Engineer: The binder covers a largely hydrophobic surface on a strictosidine synthase family protein from Pseudomonadota: a helix near the N terminus, the loop after it, and two patches from later in the chain.

The target sequence is: MKAPVVRRVAGPAAGFFVAAVAYFCFWPVPVEPVSWVAQVPPGYVGAHAPNHLLSGLRRIDIGTEHGPEHMAIGPDGKLYAAMTSGNLVRMNLDGAKQEVFANTGGRVLGFAFDAGGRMVVADAMKGLLAIDSEGGVSLLTDRVSTNDPIVYANSVATGPDGTIYFTESSTRFAPADWGGTYEASVLDIIEQSATGRVLAFDPASRQARIVAHGLSFANGIALSSDGLNLFVNETGRYRIWTIDARANDIDVQSGSPQARILLDNLPGYPDNLLRGRDGRIWVGLFRPRNPAADSLAQRPFFRKILLRLPRSFLPTGKPYGHVFAIDEKGNVVRDLQDPDGTYPGTTGATETADRLYIHSLSAPAIGWVPR

The starting design, a three-helix minibinder of 70 residues, is: MEKKYTMKEYFNNPDLRKEETEKRGILALKGFAALLKALETDDEGEREKYFKKFKSLSKEFIKLLKKYIK

Here is the predicted structure of the unmutated complex.
């Protein structure tokens, strides 16, 4: 009896097995992953030893809005927040008088105010924009040159001479073409082709130039106090760079003396990078590192398989709230954590005299702690 | 008859990507489970039940794979 049954099953089983192997091993995916070395995750040790300084985080109700991914204080003293809805909402510092200031029709991931009080905006769909005090939106640039479009603007910092520095997270995975900012970031980080760039825009000439390239998902950006250096988060490789602001299209992967690692081997994915008070520069880690993902860093074939697995099989870590501050030498001078992750996806922090406002990918409130 | 998608069309639609990737993976797992049950049982009726289930799941899995070939 068993031999005839085995013969009847063997043909269909072989066909199914071949189809399944063909799918998991060879199904087309849009990434060509690059082998790289992920350092062993440090865990929560030393300067990042576990604490609960964000666990008592207070909340400002924002109604139906959510995901205040980037916040800054405007020239009017109000708090401005870029929401997942696409709205830029402004309010008093206590959360009163909330109103929609602007909507770009794209997705604002970062903004800063220039010396004249204009909002300069990194819009992931539209490029580098300006917004006047009345909410009027205008294009600064959507390209470096005629044949070099900007397809994923992320973060922006304004210099004292009027130069606007901003990041392009990927030249490969435009959010407009790849399912939005989050989905495009997953493809870019899985690929690790390191197409992220640091760009500079001169408002007088209205020309853009490339400062640096070769970053795995270039993200938050800030100027050094003397304006000579840029601090830049590399989300996909868990580190912060110092880059000479006058550099001319250097490859950070080449060992150029104009780029050096400021702080390496972070325990999570760095997002925003914002100058605070008293020499502090605030960094958000929106998610802990995933050991399973790190173990595949040198295995491009298996990283392609991740895109073929059911979403329910993909390892996702528990939410973990984490923001920290560094000085300009990369020393950690503040470290605030919520290991339970009740305010999820902490992307950064905006510091005022009295409060630290915590940015979030997804939270239905604006979190803050007393300074 | 069945719509075929480019990779960009597929990946530029998060809901489609999530749904279709989940379906393919789950069909593969259920197919393996049905095959194993058909091989493990000593009861001829139960064996035939799981073999029919396996063949149905296998056909559905292969059909879904063809949806995206260009």
């Amino acid at each position: 009896m068993k031999a005839p049954v085995v013969r009847r099953v063997a043909g269909p089983a072989a066909g199914f097995f071949v189809a399944a192997v063909a799918y998991f091993c060879f199904w087309p995916v849009p990434v060509e992953p690059v082998s790289w070395v992920a350092q062993v995750p440090p865990g929560y040790v030393g300067a990042h030893a576990p604490n609960h300084l964000l666990s008592g985080l207070r909340r400002i109700d924002i109604g139906t809005e959510h995901g205040p991914e980037h916040m800054a204080i405007g020239p009017d003293g109000k708090l401005y927040a870029a929401m997942t809805s696409g709205n830029l909402v402004r309010m008093n510092l206590d959360g009163a008088k909330q109103e929609v200031f602007a909507n770009t029709g794209g997705r604002v991931l970062g903004f800063a105010f220039d010396a004249g009080g204009r909002m300069v905006v990194a819009d992931a769909m539209k490029g580098l924009l300006a917004i006047d005090s009345e909410g009027g939106v205008s294009l600064l640039t959507d390209r470096v040159s005629t044949n070099d479009p900007i397809v994923y603007a992320n973060s922006v910092a304004t210099g004292p001479d009027g130069t606007i520095y901003f990041t392009e997270s990927s030249t490969r995975f435009a959010p407009a073409d790849w399912g939005g900012t989050y989905e495009a970031s997953v493809l870019d980080i899985i690929e690790q082709s390191a197409t992220g760039r640091v760009l500079a825009f001169d408002p007088a000439s209205r020309q853009a130039r490339i400062v640096a390239h070769g970053l795995s998902f270039a993200n938050g950006i800030a100027l050094s106090s003397d304006g000579l250096n840029l601090f830049v988060n590399e989300t996909g490789r868990y580190r912060i760079w110092t880059i000479d602001a006058r550099a001319n299209d250097i490859d950070v992967q080449s060992g150029s003396p104009q780029a050096r690692i400021l702080l390496d081997n972070l325990p999570g994915y760095p997002d925003n990078l914002l100058r605070g008070r008293d020499g502090r520069i605030w960094v958000g880690l929106f998610r802990p590192r995933n050991p399973a993902a790190d173990s595949l860093a040198q295995r491009p074939f298996f990283r392609k398989i991740l895109l073929r697995l059911p979403r329910s099989f993909l390892p996702t870590g528990k939410p973990y709230g984490h923001v920290f501050a560094i000085d300009e030498k990369g020393n950690v001078v503040r470290d605030l954590q919520d290991p339970d992750g009740t305010y999820p996806g902490t992307t950064g922090a905006t510091e005022t005299a009295d409060r630290l406002y915590i940015h979030s990918l997804s939270a239905p409130a604006i979190g803050w702690v007393p300074r | 008859m069945e719509k075929k998608y480019t990779m960009k069309e597929y990946f530029n639609n998060p809901d489609l990507r999530k749904e279709e990737t989940e379906k393919r993976g789950i069909l593969a797992l259920k197919g393996f489970a049905a095959l194993l049950k058909a091989l493990e049982t000593d009861d001829e009726g139960e064996r035939e039940k799981y073999f029919k289930k396996f063949k149905s799941l296998s056909k559905e899995f292969i059909k879904l794979l063809k949806k995206y070939i260009k």

Analyst: All the structures here are computed models, and the binding outcomes are predictions drawn from them rather than measurements.

Engineer: Take G to E at position 31, in the binder's second helix. The glycine only grazes target F16.

Analyst: That variant underperforms badly in silico, and no reliable complex emerges. A charged side chain probably fits poorly in the tight, nonpolar space beside F16.

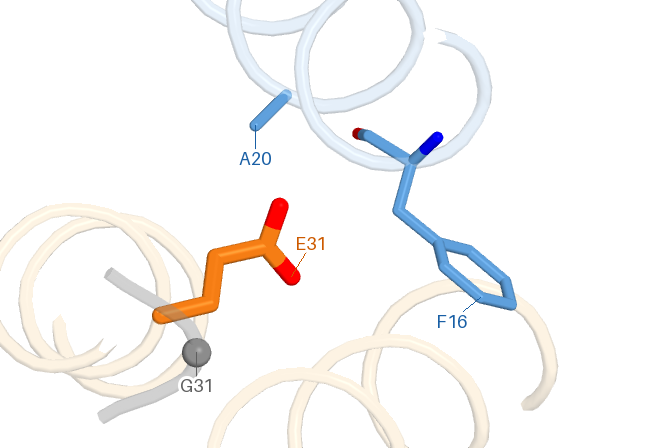
G to E at position 31 near target F16 and A20, with the old side chain gray, the new one orange and target residues blue. These views use one predicted model apiece and draw its polar contacts as dashes; a bond that most other predictions lack is treated as absent in the text.

Engineer: What about R to E at position 17 with S to L at position 58? R17 forms a salt bridge with target E183, and S58 lies against target F16.

Analyst: Predicted binding is essentially unchanged, so the starting design remains the current lead. E17 pairs with target R311 instead, and L58 reaches target P12 as well as F16, while binder F32 loses F16. These exchanges may cancel out.

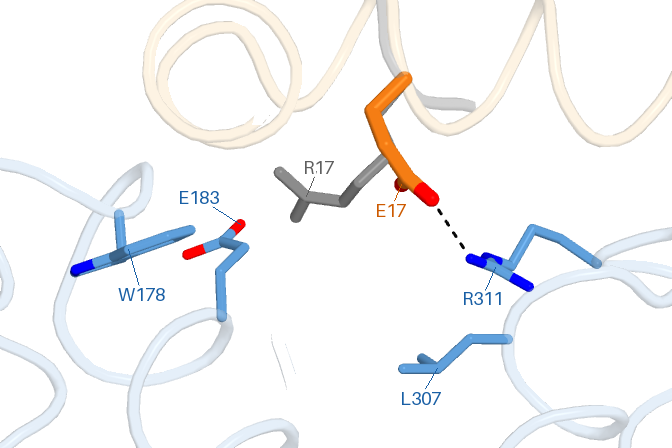
R to E at position 17, with target W178, E183, L307 and R311.

Engineer: And F to V at position 61? This third-helix ring rests on target F16, A19, A20 and Y23.

Analyst: The substitution is predicted to weaken binding sharply, leaving the binder's placement uncertain. Valine is hydrophobic too, but likely too short to span those turns of the target helix.

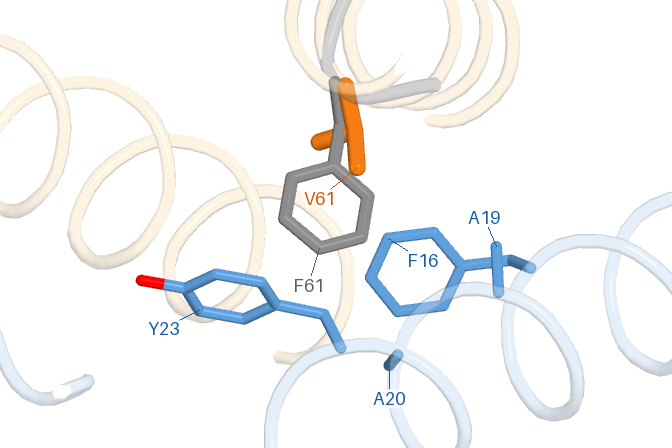
F to V at position 61, with target F16, A19, A20 and Y23.

Engineer: Consider R to K at position 17, F to R at position 32 and F to Y at position 54. R17 pairs with target E183, F32 covers target F16 and A20, and F54 meets target P12, A13 and F16.

Analyst: Together they underperform by a wide margin in silico, without a dependable pose. Burying arginine against the nonpolar helix is a plausible cause, but the other substitutions may contribute.

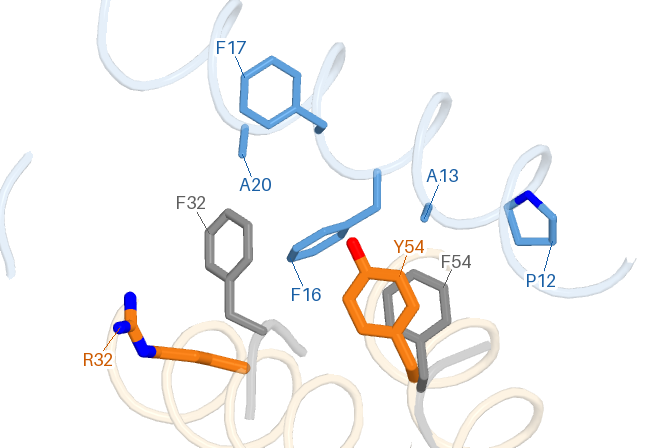
F to R at position 32 and F to Y at position 54, laid onto the earlier design's pose, with target P12, A13, F16, F17 and A20.

Engineer: How does F to L at position 11 fare? In the first helix, F11 contacts target P30 and W178.

Analyst: It is predicted to strengthen binding greatly and becomes the current lead. L11 lies along target P28, V29 and P30. Binder Y10 gains a hydrogen bond to target W27, and binder R17 reaches P30. The smaller side chain seems to let the helix settle against this loop.

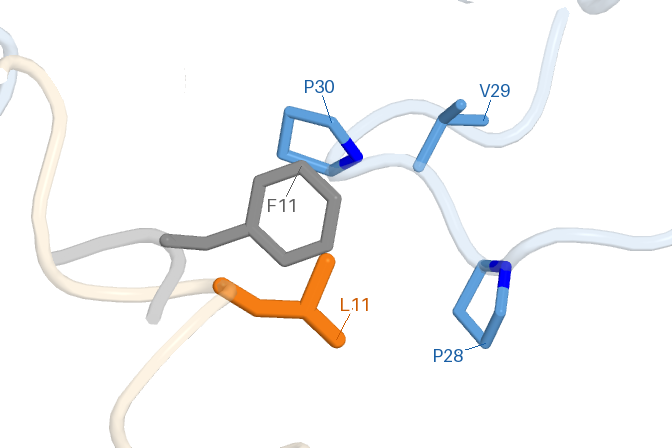
F to L at position 11, with the old binder laid onto the new pose, beside target P28, V29 and P30.

Engineer: Suppose we make L to A at position 11 and F to L at position 32. L11 has those loop contacts, and F32 sits on target F16 and A20.

Analyst: This variant falls far below the current lead in silico. A11 merely brushes target W178, L32 hardly reaches F16, and binder M7 and Y10 lose interactions with target W27. Both substitutions remove hydrophobic bulk, so either could be responsible.

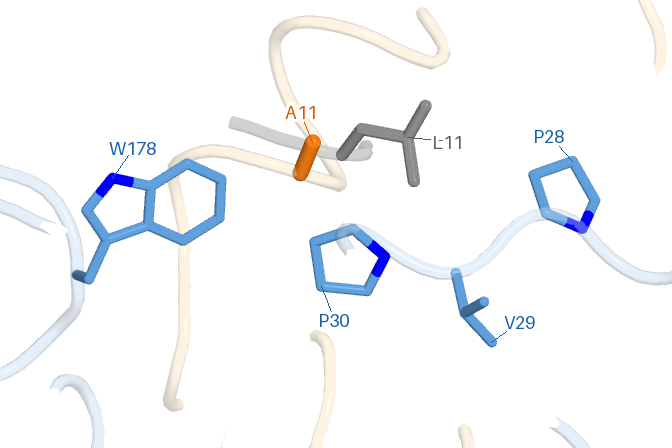
L to A at position 11, with target P28, V29, P30 and W178.

Engineer: What of T to N at position 21, where the second-helix threonine leans on target R308?

Analyst: Predicted binding weakens substantially. N21 keeps R308 and adds hydrogen bonds to target Y23 and the backbone of L307, but binder I26 loses target P310 and binder L39 loses target M1. The new bonds may not repay the cost of burying an amide and disturbing the packing.

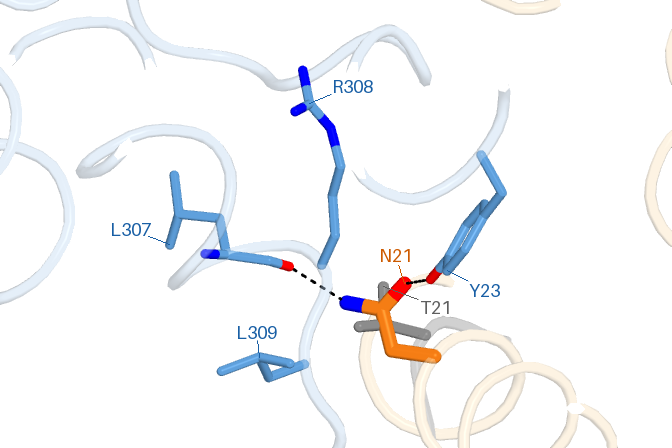
T to N at position 21, with target Y23, L307, R308 and L309.

Engineer: Then K to R at position 18? In the current lead, that lysine has no lasting contact with the target.

Analyst: The variant performs about equally in silico and is not kept. R18 forms a salt bridge with target E183, but exposed charge pairs often add little because water competes for them.

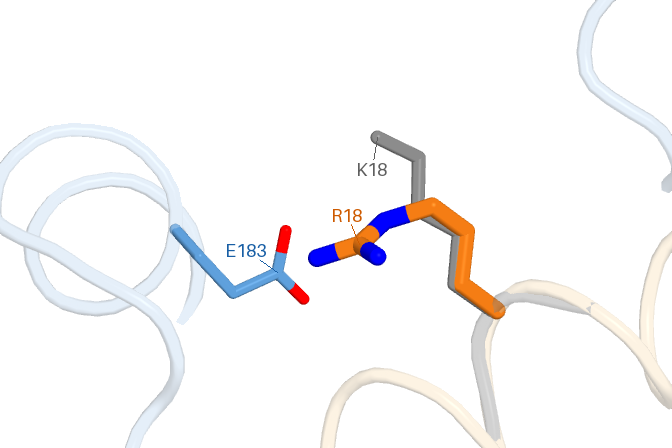
K to R at position 18, with target E183.

Engineer: Take R to W at position 24 with F to M at position 51. R24 lies against target Y23 and W27, hydrogen bonding to Y23, while F51 touches target V9.

Analyst: A large predicted weakening follows. W24 and M51 keep the same neighbors, but the hydrogen bond to Y23 disappears, as does the one from binder Y10 to W27. Those losses may matter, though the substitutions cannot be judged separately.

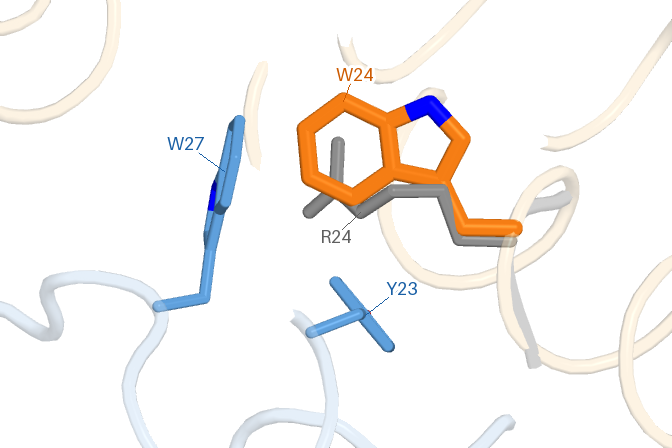
R to W at position 24, with target Y23 and W27.

Engineer: What happens with G to S at position 25 and A to L at position 38? Both are in the second helix, where G25 skims target P310 and A38 makes no consistent contact.

Analyst: The pair outperforms the current lead in silico and replaces it. S25 nestles against target F24, L309 and P310, and L38 reaches target V5 and V9. Binder E44 and R47 also gain contacts with target V5 and V6, respectively. Both substitutions appear to fill unused space, and either could carry the gain.

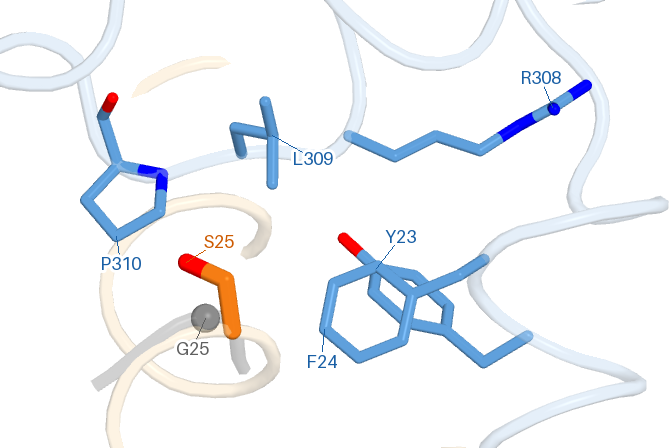
G to S at position 25, with target Y23, F24, R308, L309 and P310.

Engineer: How about K to D at position 18 and S to L at position 25? K18 now pairs with target E183, close to the like charge of target R311, and S25 has the contacts you just described.

Analyst: That combination is predicted to weaken binding. D18 trades the salt bridge for a hydrogen bond to the R311 backbone, and L25 exchanges L309 for target F313. Binder E22 loses its hold on P310 and R311, possibly because leucine crowds the site or aspartate competes for that backbone.

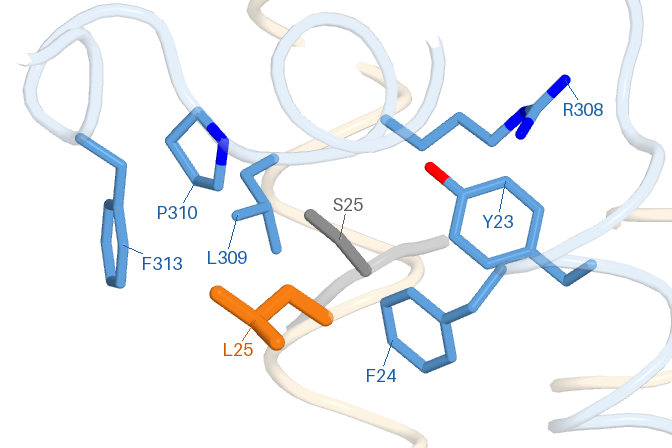
S to L at position 25, with target Y23, F24, R308, L309, P310 and F313.

Engineer: Consider M to W at position 7, Y to W at position 10 and F to N at position 61. M7 touches target W27 and P28, Y10 hydrogen bonds to W27, and F61 spans target F16, A19, A20 and Y23.

Analyst: The variant underperforms severely in silico, with no trustworthy binding arrangement. Losing the ring at 61 may be enough, given the valine result, although the tryptophans could also crowd the loop.

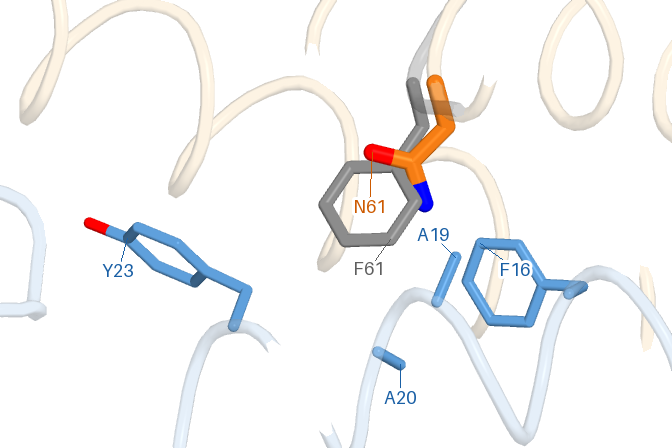
F to N at position 61, with target F16, A19, A20 and Y23.

Engineer: And N to K at position 12, K to R at position 18 and L to E at position 64? N12 grazes target D177, K18 pairs with target E183 near R311, and L64 just brushes target W27.

Analyst: These are predicted to strengthen binding, and all carry into the new current lead. K12 lies against target W178, R18 keeps the salt bridge without the close approach to R311, and E64 stays peripheral. Lysine's long hydrocarbon stem may suit the tryptophan ring. Arginine at 18 alone made little difference earlier, and the credit here cannot be assigned.

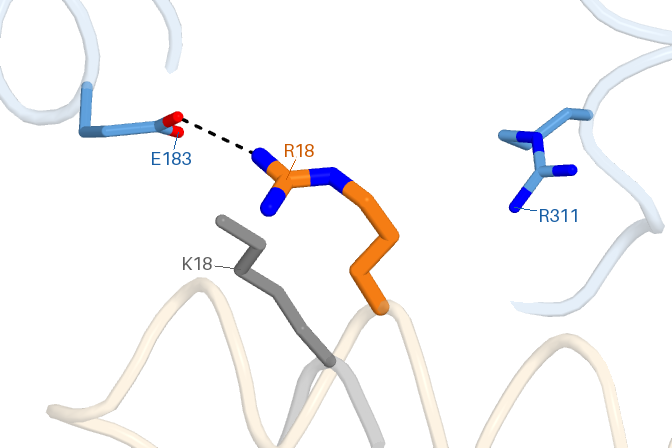
K to R at position 18, with target E183 and R311.

Engineer: What about E to M at position 22 with E to D at position 44? E22 contacts target P310 and hydrogen bonds to the R311 backbone. E44, in the third helix, touches target V5 and bonds to its backbone.

Analyst: In silico, that underperforms the current lead. M22 keeps P310 but loses the hydrogen bond, D44 no longer holds V5, and binder S25 slips off target F24 and L309. Glutamate's combination of reach and polarity probably helps at one or both sites.

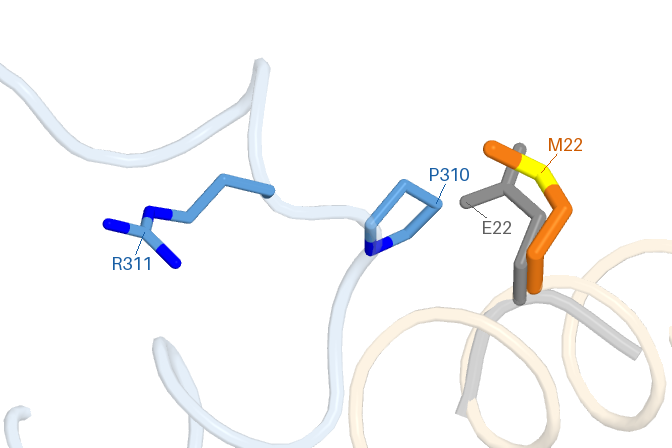
E to M at position 22, with target P310 and R311.

Engineer: Take P to R at position 14, F to I at position 32 and E to D at position 64. P14 meets target W178, G179 and E183, F32 covers target F16, F17 and A20, and E64 skims target W27.

Analyst: Binding is predicted to weaken. R14 hydrogen bonds to the G179 backbone but gives up W178, I32 retains only F16, and D64 makes no stable contact. Reduced nonpolar coverage is a likely explanation, though no substitution is isolated.

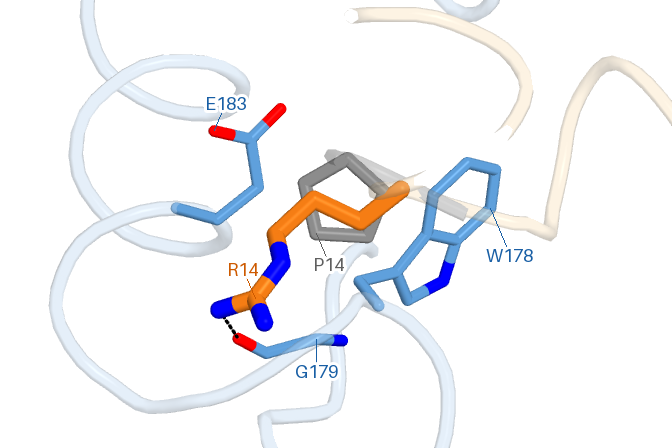
P to R at position 14, with target W178, G179 and E183.

Engineer: How do Y to H at position 10, K to N at position 12 and Y to F at position 68 fare? Y10 hydrogen bonds to target W27, K12 rests on target W178, and Y68, in the binder's tail, touches W27.

Analyst: They underperform in silico. H10 loses W27, N12 only grazes target D177 and W178, and F68 keeps its contact. The shorter side chains at 10 and 12 seem the likelier causes.

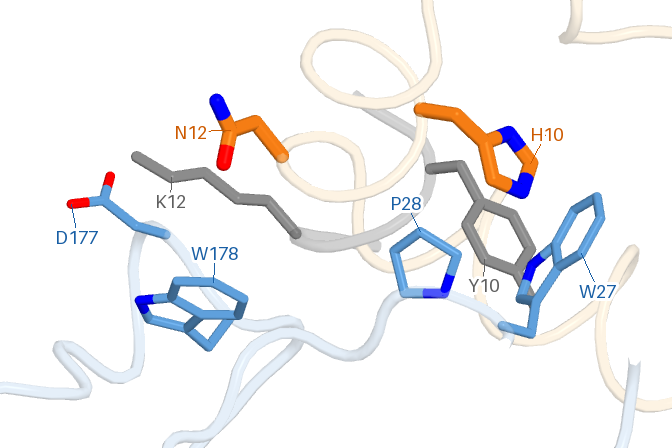
K to N at position 12 and Y to H at position 10, with target W27, P28, D177 and W178.

Engineer: Which design comes out best overall?

Analyst: The current lead, carrying L11, K12, R18, S25, L38 and E64. It far outperforms the starting design in silico, with a confidently modeled interface.

Its sequence is: MEKKYTMKEYLKNPDLRREETEKRSILALKGFAALLKLLETDDEGEREKYFKKFKSLSKEFIKELKKYIK

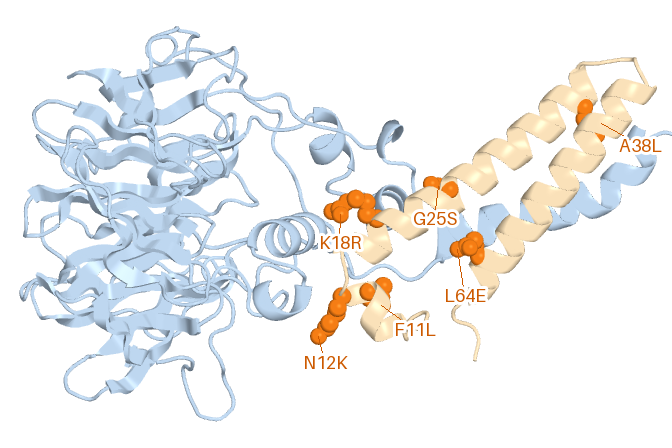
The whole final complex, with the target pale blue, the binder pale orange and side chains that differ from the start as orange spheres.

Engineer: So what does this target want from a binder?

Analyst: The predictions favor hydrophobic coverage of its N-terminal helix, with binder F61 and F32 around target F16 and A20, and F54, F51 and L38 extending toward V5. The target loop from W27 to P30 suits leucine at binder position 11 and a hydrogen bond from Y10. The clearest single-substitution evidence supports L11, F61, T21 and leaving position 31 as glycine.

Evidence from combined substitutions suggests a small serine at binder position 25 beside target P310, lysine at 12 against target W178, arginine at 24 by target Y23, and glutamates at 22 and 44 that reach the target backbone. The predictions argue against burying charge along the helix, shrinking the central aromatics, or giving up close packing for extra polar contacts.